Side-chain swaps in a nanobody against an archaeal HEPN protein

The target is a HEPN domain-containing protein from Archaea: MDIEECYSKGFIRKTSIDKELMKSLVKMSESKIIAINSAKIDEITISAYVSMAYDALREILEAICIGKGYKVTSHQCIGELLKTITLNFEYVEFDRMRYIRNGINYYGKEIDLEQGKELLQKILALRVKIKERELKN

The starting binder is a nanobody, numbered sequentially along its chain: QVQLQESGGGLVQPGGSLRLSCAASGSISSLARMGWYRQPPGKQREWVATIFRNDIAVYADSVKGRFAISRDNAKNTVYLQMNDLKPEDTAVYYCNASDLLSSSWGQGTQVTVSS

Predicted starting complex, target first:
Amino acid sequence: MDIEECYSKGFIRKTSIDKELMKSLVKMSESKIIAINSAKIDEITISAYVSMAYDALREILEAICIGKGYKVTSHQCIGELLKTITLNFEYVEFDRMRYIRNGINYYGKEIDLEQGKELLQKILALRVKIKERELKN
Amino acid sequence: QVQLQESGGGLVQPGGSLRLSCAASGSISSLARMGWYRQPPGKQREWVATIFRNDIAVYADSVKGRFAISRDNAKNTVYLQMNDLKPEDTAVYYCNASDLLSSSWGQGTQVTVSS
């Protein structure tokens, strides 16, 4: 789904800036990070925590979209929008993370523990990098 | 809110090493994360590294493979081991501690990489 289709299907809408919603999304994202940091991560739990880390990243990205005046209701369209309106957005990295998370959540795909730990670290690093770059406060 | 004090900065030649320390005035074991940031001359402060409560460490691309963040909960101290230093690593380095509601910053320590 490209950016034009995202608009035509109503997944991206121009909105007023809602700073309260931005703060709420950042707080929700931080809560997930706290949960991950307290976690026992093993072969049984890795897929759940990868999915949670992805959601924490997505909440940061959604907050960024809102701060730029956009409401986005599709994860794919968040990536398409940010690729369009920001320079050097890590689109390929994010889109791969979204693909893997969808495999876990919708197709029951299991992730190898070592691969899952590597992916988890990549998601956490990307989240901090983008948050610090775009949401300085 | 904890108070943070950085130390270990200084002048070093390219290719050299330094170890920064960040001493906290209280327990760091309950903090969600601690990290290092730097402000190069004439530039905005930028993220360097983060260590989480479960000891997962993440790094900015520019320092990955050269820097290592660690912590000692018994000493309430976070470290940044900096190896293979380059002139572009010249900056004031700040320690940061964060939880859900707040963050605390140190006063900074100067690192200068110059021949």
């Amino acid at each position: 789904m490209d950016i034009e289709e995202c608009y035509s299907k109503g997944f991206i809408r121009k909105t007023s800036i809602d700073k309260e919603l931005m703060k709420s999304l950042v707080k929700m994202s931080e809560s997930k990070i706290i949960a991950i940091n307290s976690a026992k991560i093993d072969e049984i739990t890795i897929s759940a925590y990868v999915s949670m880390a992805y959601d924490a990243l997505r909440e940061i990205l959604e907050a960024i979209c809102i701060g730029k005046g956009y409401k986005v209701t599709s994860h794919q369209c968040i990536g398409e929008l940010l690729k369009t309106i920001t320079l050097n957005f890590e689109y390929v990295e994010f889109d791969r993370m979204r693909y893997i998370r969808n495999g876990i959540n919708y197709y029951g795909k299991e992730i190898d523990l070592e691969q899952g730990k590597e992916l988890l670290q990549k998601i956490l690093a990307l989240r901090v990098k983008i948050k610090e770059r775009e949401l300085k406060n | 809110q904890v108070q943070l004090q950085e130390s270990g900065g200084g002048l070093v030649q390219p290719g050299g090493s330094l170890r920064l320390s960040c001493a906290a005035s209280g327990s760091i074991s309950s903090l969600a994360r601690m990290g290092w940031y730097r402000q190069p001359p004439g530039k905005q402060r930028e993220w360097v590294a983060t260590i989480f409560r479960n000891d997962i460490a993440v790094y900015a691309d520019s320092v990955k493979g050269r820097f290592a963040i660690s912590r000692d909960n018994a000493k309430n101290t976070v470290y940044l081991q900096m190896n293979d230093l380059k002139p572009e690593d010249t900056a004031v380095y700040y320690c940061n501690a964060s939880d859900l509601l707040s963050s605390s910053w140190g006063q900074g320590t100067q690192v200068t990489v110059s021949s």

All structures and binding outcomes here are computed predictions rather than measurements.

Q: In trial 1, would swapping A to Y at binder position 32 disrupt binding?

A: No, predicted binding looks undisturbed. In CDR1, A32 makes a backbone hydrogen bond to target N37. Tyrosine keeps it, adds one to target E30 and lies against I33, I34 and N37, yet these contacts bring no clear gain. The starting design remains the parent, the best design so far, on which each trial builds.

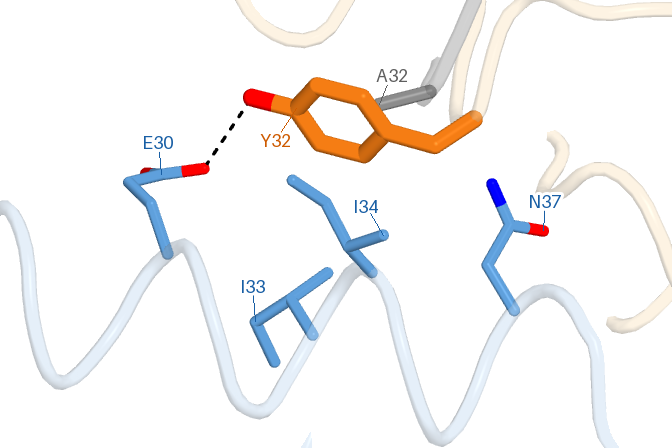
A to Y at position 32, with the old side chain gray, the new one orange and target E30, I33, I34 and N37 blue. Throughout, dashed lines are the polar contacts of just the one model drawn; only those that persist from model to model count as bonds in the text.

Q: In trial 2, does F to S at position 52 improve recognition of the target?

A: No, predicted recognition worsens sharply. In CDR2, F52 rests against target I33, N37 and L124. With serine the binder cannot be placed reliably, perhaps because a polar hydroxyl suits this partly hydrophobic patch poorly.

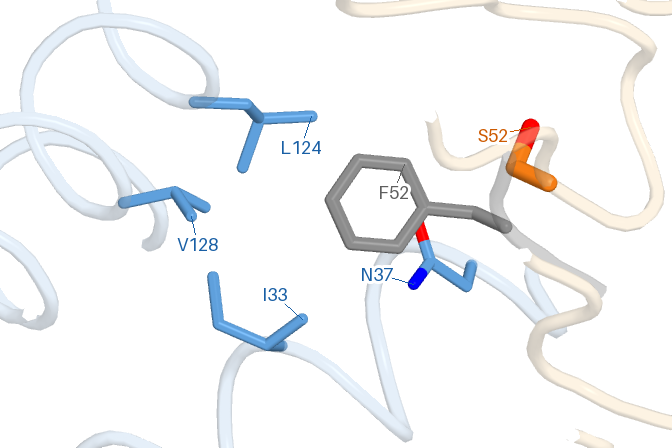
F to S at position 52, beside target I33, N37, L124 and V128.

Q: Can you tell me whether trial 3, F to L at position 52 with I to Q at position 56, improves or worsens binding?

A: It worsens predicted binding greatly. The swaps remove the aromatic ring and put a polar amide where CDR2's I56 meets target Q121. No dependable binding arrangement emerges, and either swap could be responsible.

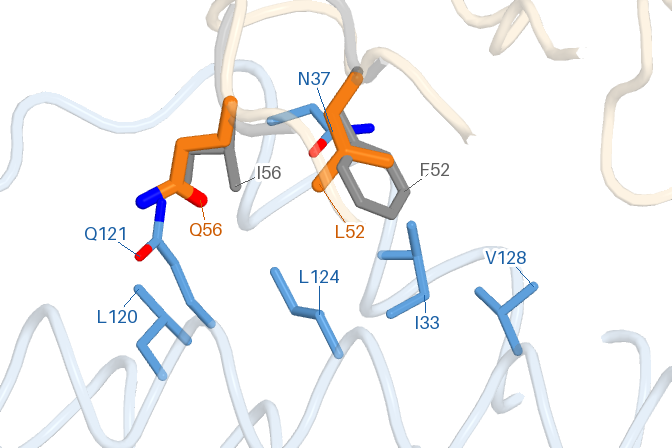
F to L at position 52 and I to Q at position 56, overlaid on the parent's pose near target I33, N37, Q121 and L124.

Q: In trial 4, would A to N at position 32 with S to K at position 98 disrupt binding?

A: No, the pair enhances predicted binding and joins the parent. Where alanine offers only a backbone bond, N32 nestles against target I34 and hydrogen-bonds to N37 through its side chain. Binder N54 also gains a bond to the backbone of target N37. In CDR3, S98 has no lasting contact, while K98 sits near the like charge of target K131. N32 therefore seems the likelier help, though neither swap is tested alone.

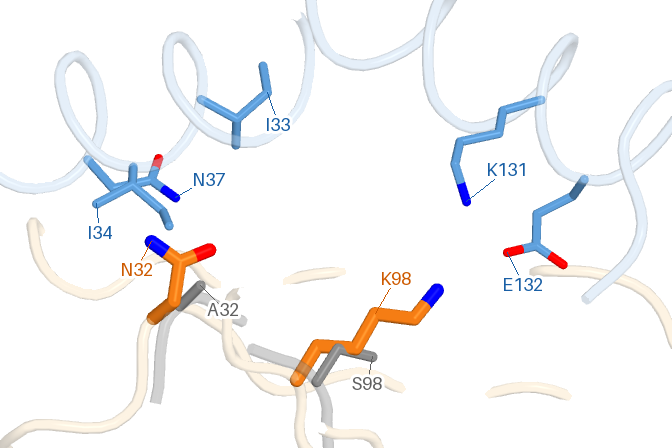
A to N at position 32 and S to K at position 98, with target I34, N37 and K131.

Q: In trial 5, do F to T at position 52, I to V at position 56 and L to M at position 100 improve recognition?

A: No, modelled recognition is far poorer. In the parent, F52 contacts target N37 and L124, binder I56 grazes the surface, and CDR3's L100 meets target I34. The variant has no trustworthy pose, so its contacts cannot explain the loss.

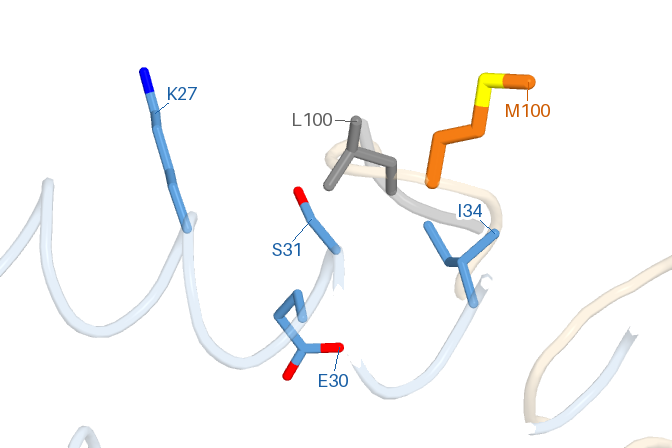
L to M at position 100, near target K27, E30, S31 and I34.

Q: Does trial 6, F to A at position 52, improve or worsen binding?

A: It improves predicted binding greatly, and A52 is carried forward. Alanine gives up target L124 but still touches N37. Meanwhile, binder N32 gains a hydrogen bond to the backbone of target I34, and binder R33 settles against target I33. Removing the ring may let CDR1 seat more closely. Since serine fares badly in an earlier parent, being nonpolar may matter alongside being small.

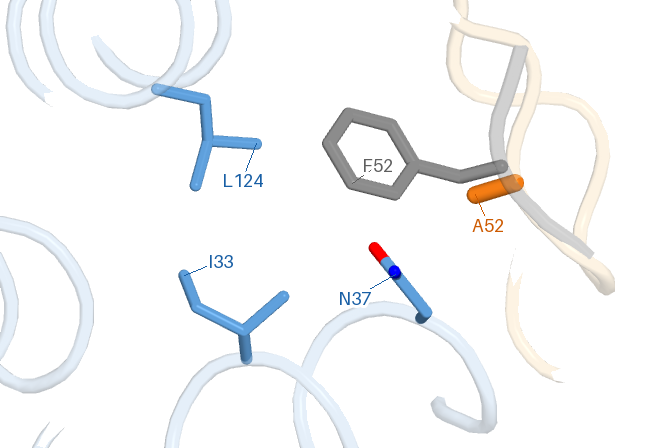
F to A at position 52, beside target I33, N37 and L124.

Q: In trial 7, would A to L at position 52 with R to N at position 53 disrupt binding?

A: Yes, predicted binding weakens. Leucine reaches target I36 as well as N37, and binder N53 makes a backbone bond to N37, which arginine only skims. However, binder N32 loses its side-chain hydrogen bonds, and binder N54 loses its side-chain bond to target N37. Renewed bulk at position 52 may upset this network, although the swaps are not separated.

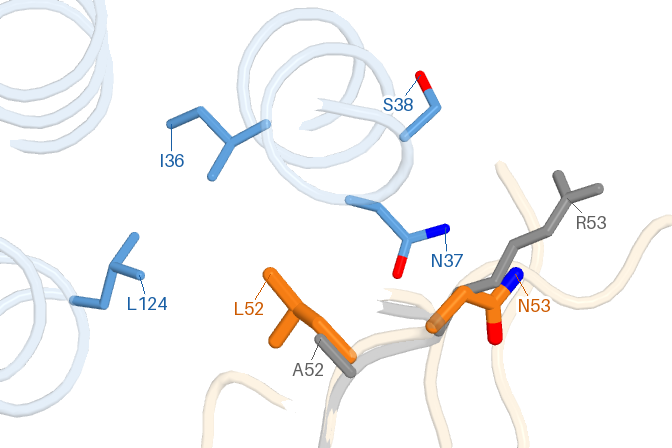
A to L at position 52 and R to N at position 53, with target I36, N37, S38 and L124.

Q: In trial 8, do R to N at position 33 and L to Y at position 100 confer better recognition?

A: No, predicted recognition worsens. In CDR1, R33 forms a salt bridge with target E30 and leans on I33, whereas the shorter asparagine merely brushes target N37. Tyrosine turns leucine's faint contact into packing against target E30, S31 and I34, apparently without making up the loss.

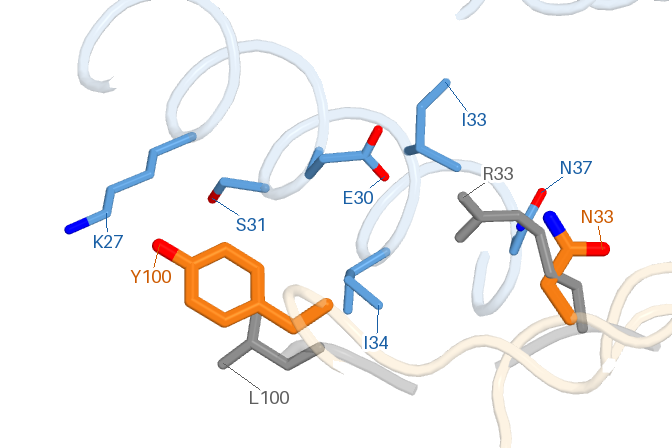
R to N at position 33 and L to Y at position 100, with target E30, S31, I33 and I34.

Q: Can you tell me whether trial 9, R to K at position 33, helps or hurts binding?

A: It hurts predicted binding. Lysine keeps the salt bridge to target E30 but loses arginine's packing against target I33, suggesting that positive charge alone is not enough here.

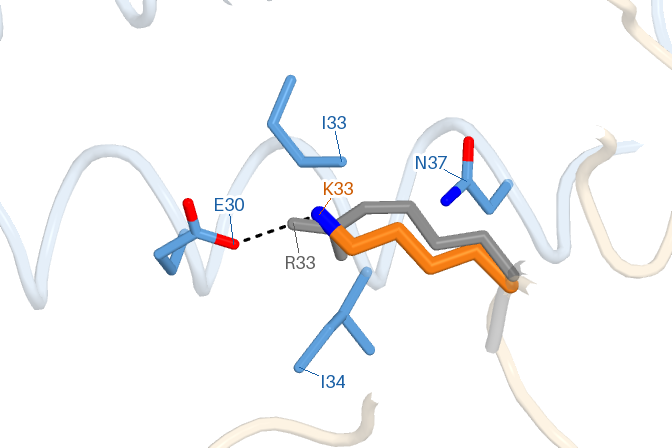
R to K at position 33, near target E30, I33, I34 and N37.

Q: In trial 10, would R to K at position 53, I to L at position 56 and A to I at position 57 disrupt binding?

A: No, predicted binding strengthens, and all three CDR2 swaps enter the parent. L56 fits against target L120, Q121 and L124, which isoleucine only grazes. Position 53 stays peripheral, and position 57 keeps its backbone bond to target Q121. In the framework, Q44 gains a hydrogen bond to the backbone of target R133 and binder R45 a salt bridge to target E132, while binder D61 loses its bridge to target K129. The credit belongs to the set.

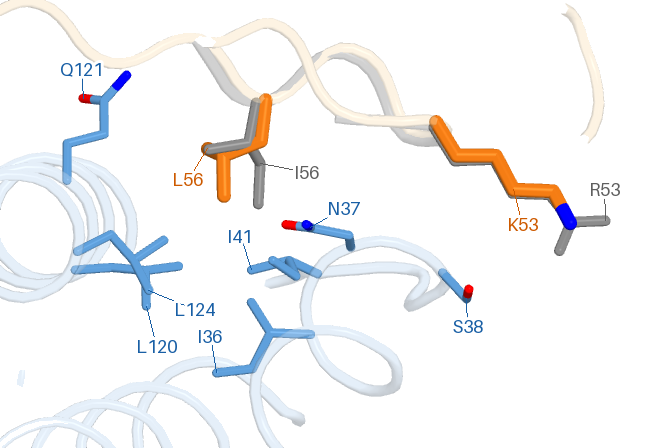
I to L at position 56 and R to K at position 53, with target N37, S38, L120, Q121 and L124.

Q: In trial 11, does L to I at position 56 improve recognition?

A: No, predicted recognition is about the same, and L56 stays. Isoleucine, branched nearer the backbone, loosens the contact with target L120, Q121 and L124. Leucine's packing alone is therefore unlikely to explain the previous gain.

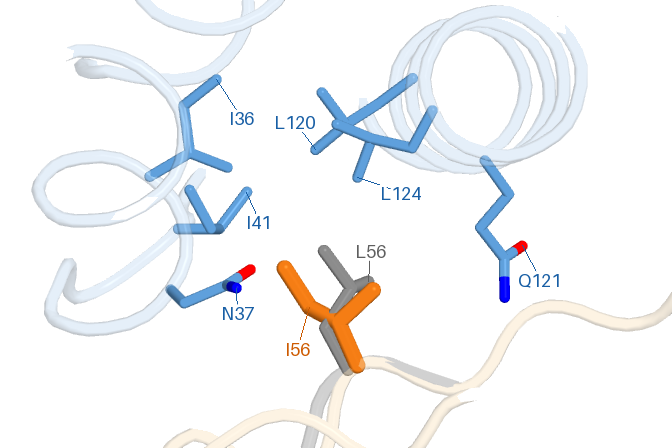
L to I at position 56, beside target L120, Q121 and L124.

Q: Does trial 12, N to Y at positions 32 and 54 with L to N at position 56, improve or worsen binding?

A: It worsens predicted binding severely, leaving no credible pose. In the parent, N32 bonds to target I34 and N37, while CDR2's N54 bonds to the target backbone at I36, N37 and A39. Bulky tyrosines probably cannot reproduce this close network, and position 56 also loses its hydrophobic side chain. Y32 is tolerated in trial 1, though it replaces alanine there.

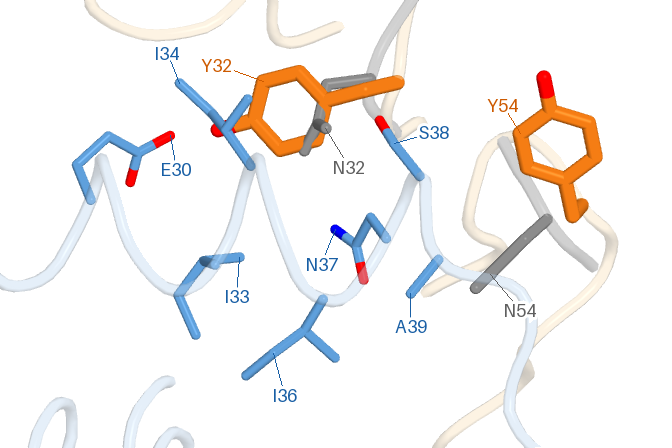
N to Y at positions 32 and 54, overlaid on the parent's pose near target I34, I36, N37 and A39.

Q: In trial 13, would K to Q at position 53 disrupt binding?

A: No, modelled binding holds steady, and the parent keeps K53. Both side chains only skim target N37 and S38, so the charge seems to matter little.

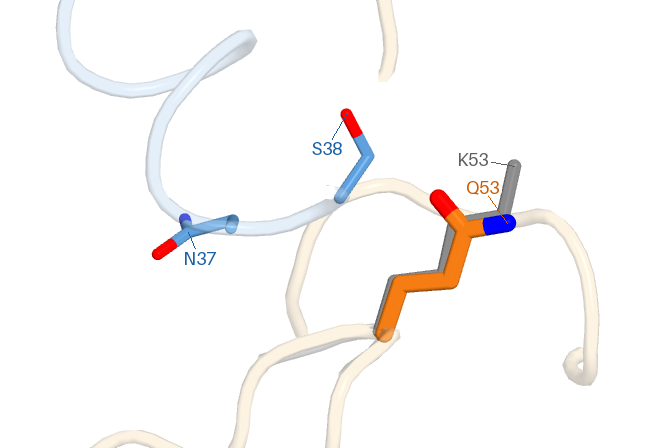
K to Q at position 53, beside target N37 and S38.

Q: In trial 14, do R to S at position 33 and A to F at position 52 improve recognition?

A: No, predicted recognition falls steeply. Serine loses arginine's hold on target E30 and I33. Phenylalanine again spans target I33, N37 and L124, but binder N32 loses its side-chain hydrogen bonds. This echoes the possible crowding in trial 7, though both swaps may contribute.

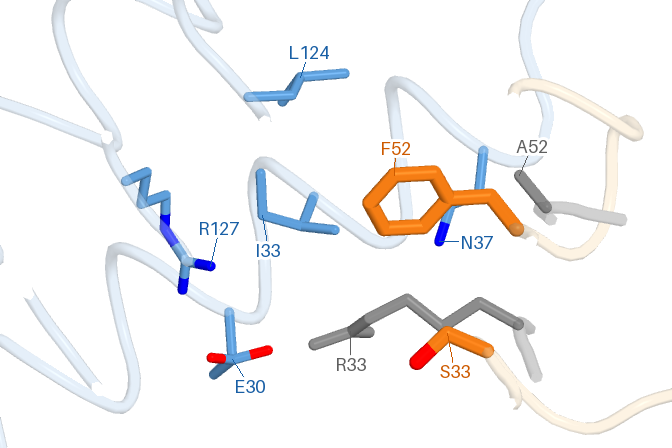
R to S at position 33 and A to F at position 52, with target E30, I33, N37 and L124.

Q: Can you tell me whether trial 15, R to Q at position 33 with Y to I at position 59, improves or worsens binding?

A: Neither; the prediction is neutral, and the parent stands. Glutamine gives up the salt bridge to target E30 and the packing against I33, but hydrogen-bonds to target N37 and removes a like charge near target R127, which may compensate. In CDR2, either residue at position 59 scarcely reaches target A125.

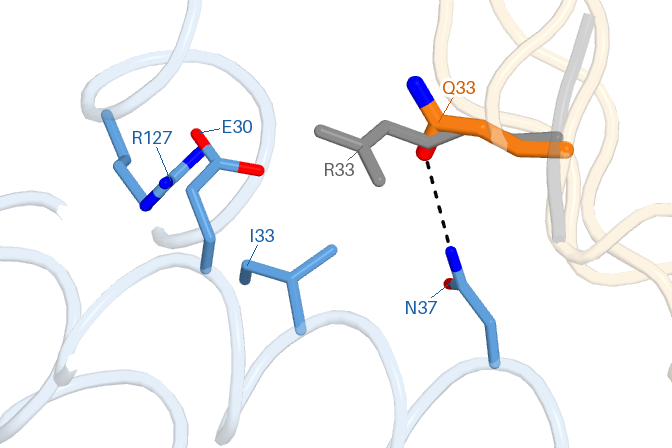
R to Q at position 33, near target E30, I33, N37 and R127.

Q: In trial 16, would Y to F at position 59 disrupt binding?

A: No, predicted binding is essentially unchanged, and Y59 stays. Both rings make only glancing contact with target A125, so the hydroxyl appears dispensable.

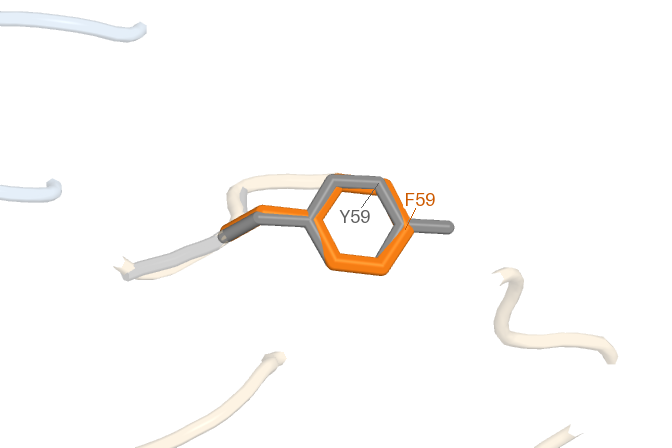
Y to F at position 59, with no target residue close enough to draw.

The best design comes from trial 10 and is predicted to bind far better than the start. It carries N32, A52, K53, L56, I57 and K98: QVQLQESGGGLVQPGGSLRLSCAASGSISSLNRMGWYRQPPGKQREWVATIAKNDLIVYADSVKGRFAISRDNAKNTVYLQMNDLKPEDTAVYYCNAKDLLSSSWGQGTQVTVSS

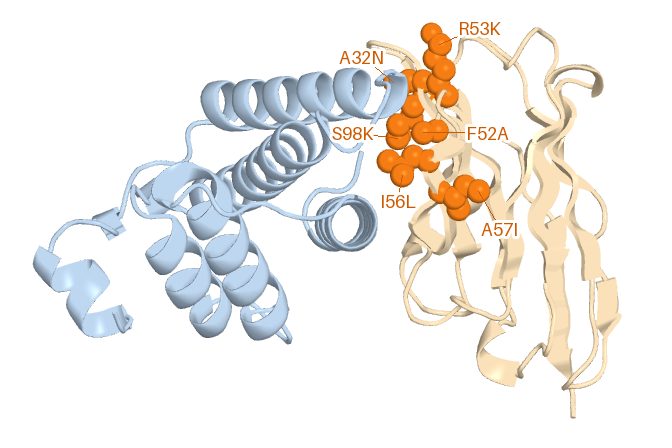
The final complex, with the target pale blue, the binder pale orange and side chains that differ from the start as orange spheres.

The predictions favor compact hydrogen-bonding side chains around target I34 to A39, supplied by binder N32 and N54, together with a small, nonpolar alanine at position 52. At position 33 they favor arginine, which reaches both target E30 and I33, although glutamine appears workable. Binder L56 covers the patch around target L120 and L124, and isoleucine scores similarly. Positions 53 and 59 tolerate some variety.

The framework completes the modelled interface, though no swap tests it. Binder W47 lies against target A125, V128 and K129, binder Y37 and R45 engage target E132, and binder Q44 bonds to the backbone of target R133.

The predictions disfavor bulky or polar residues at position 52, lysine at position 33, and the combinations that put a short side chain at 33, tyrosine at 54 or a polar residue at 56. Extra packing seems a poor trade when it costs the hydrogen bonds around target N37.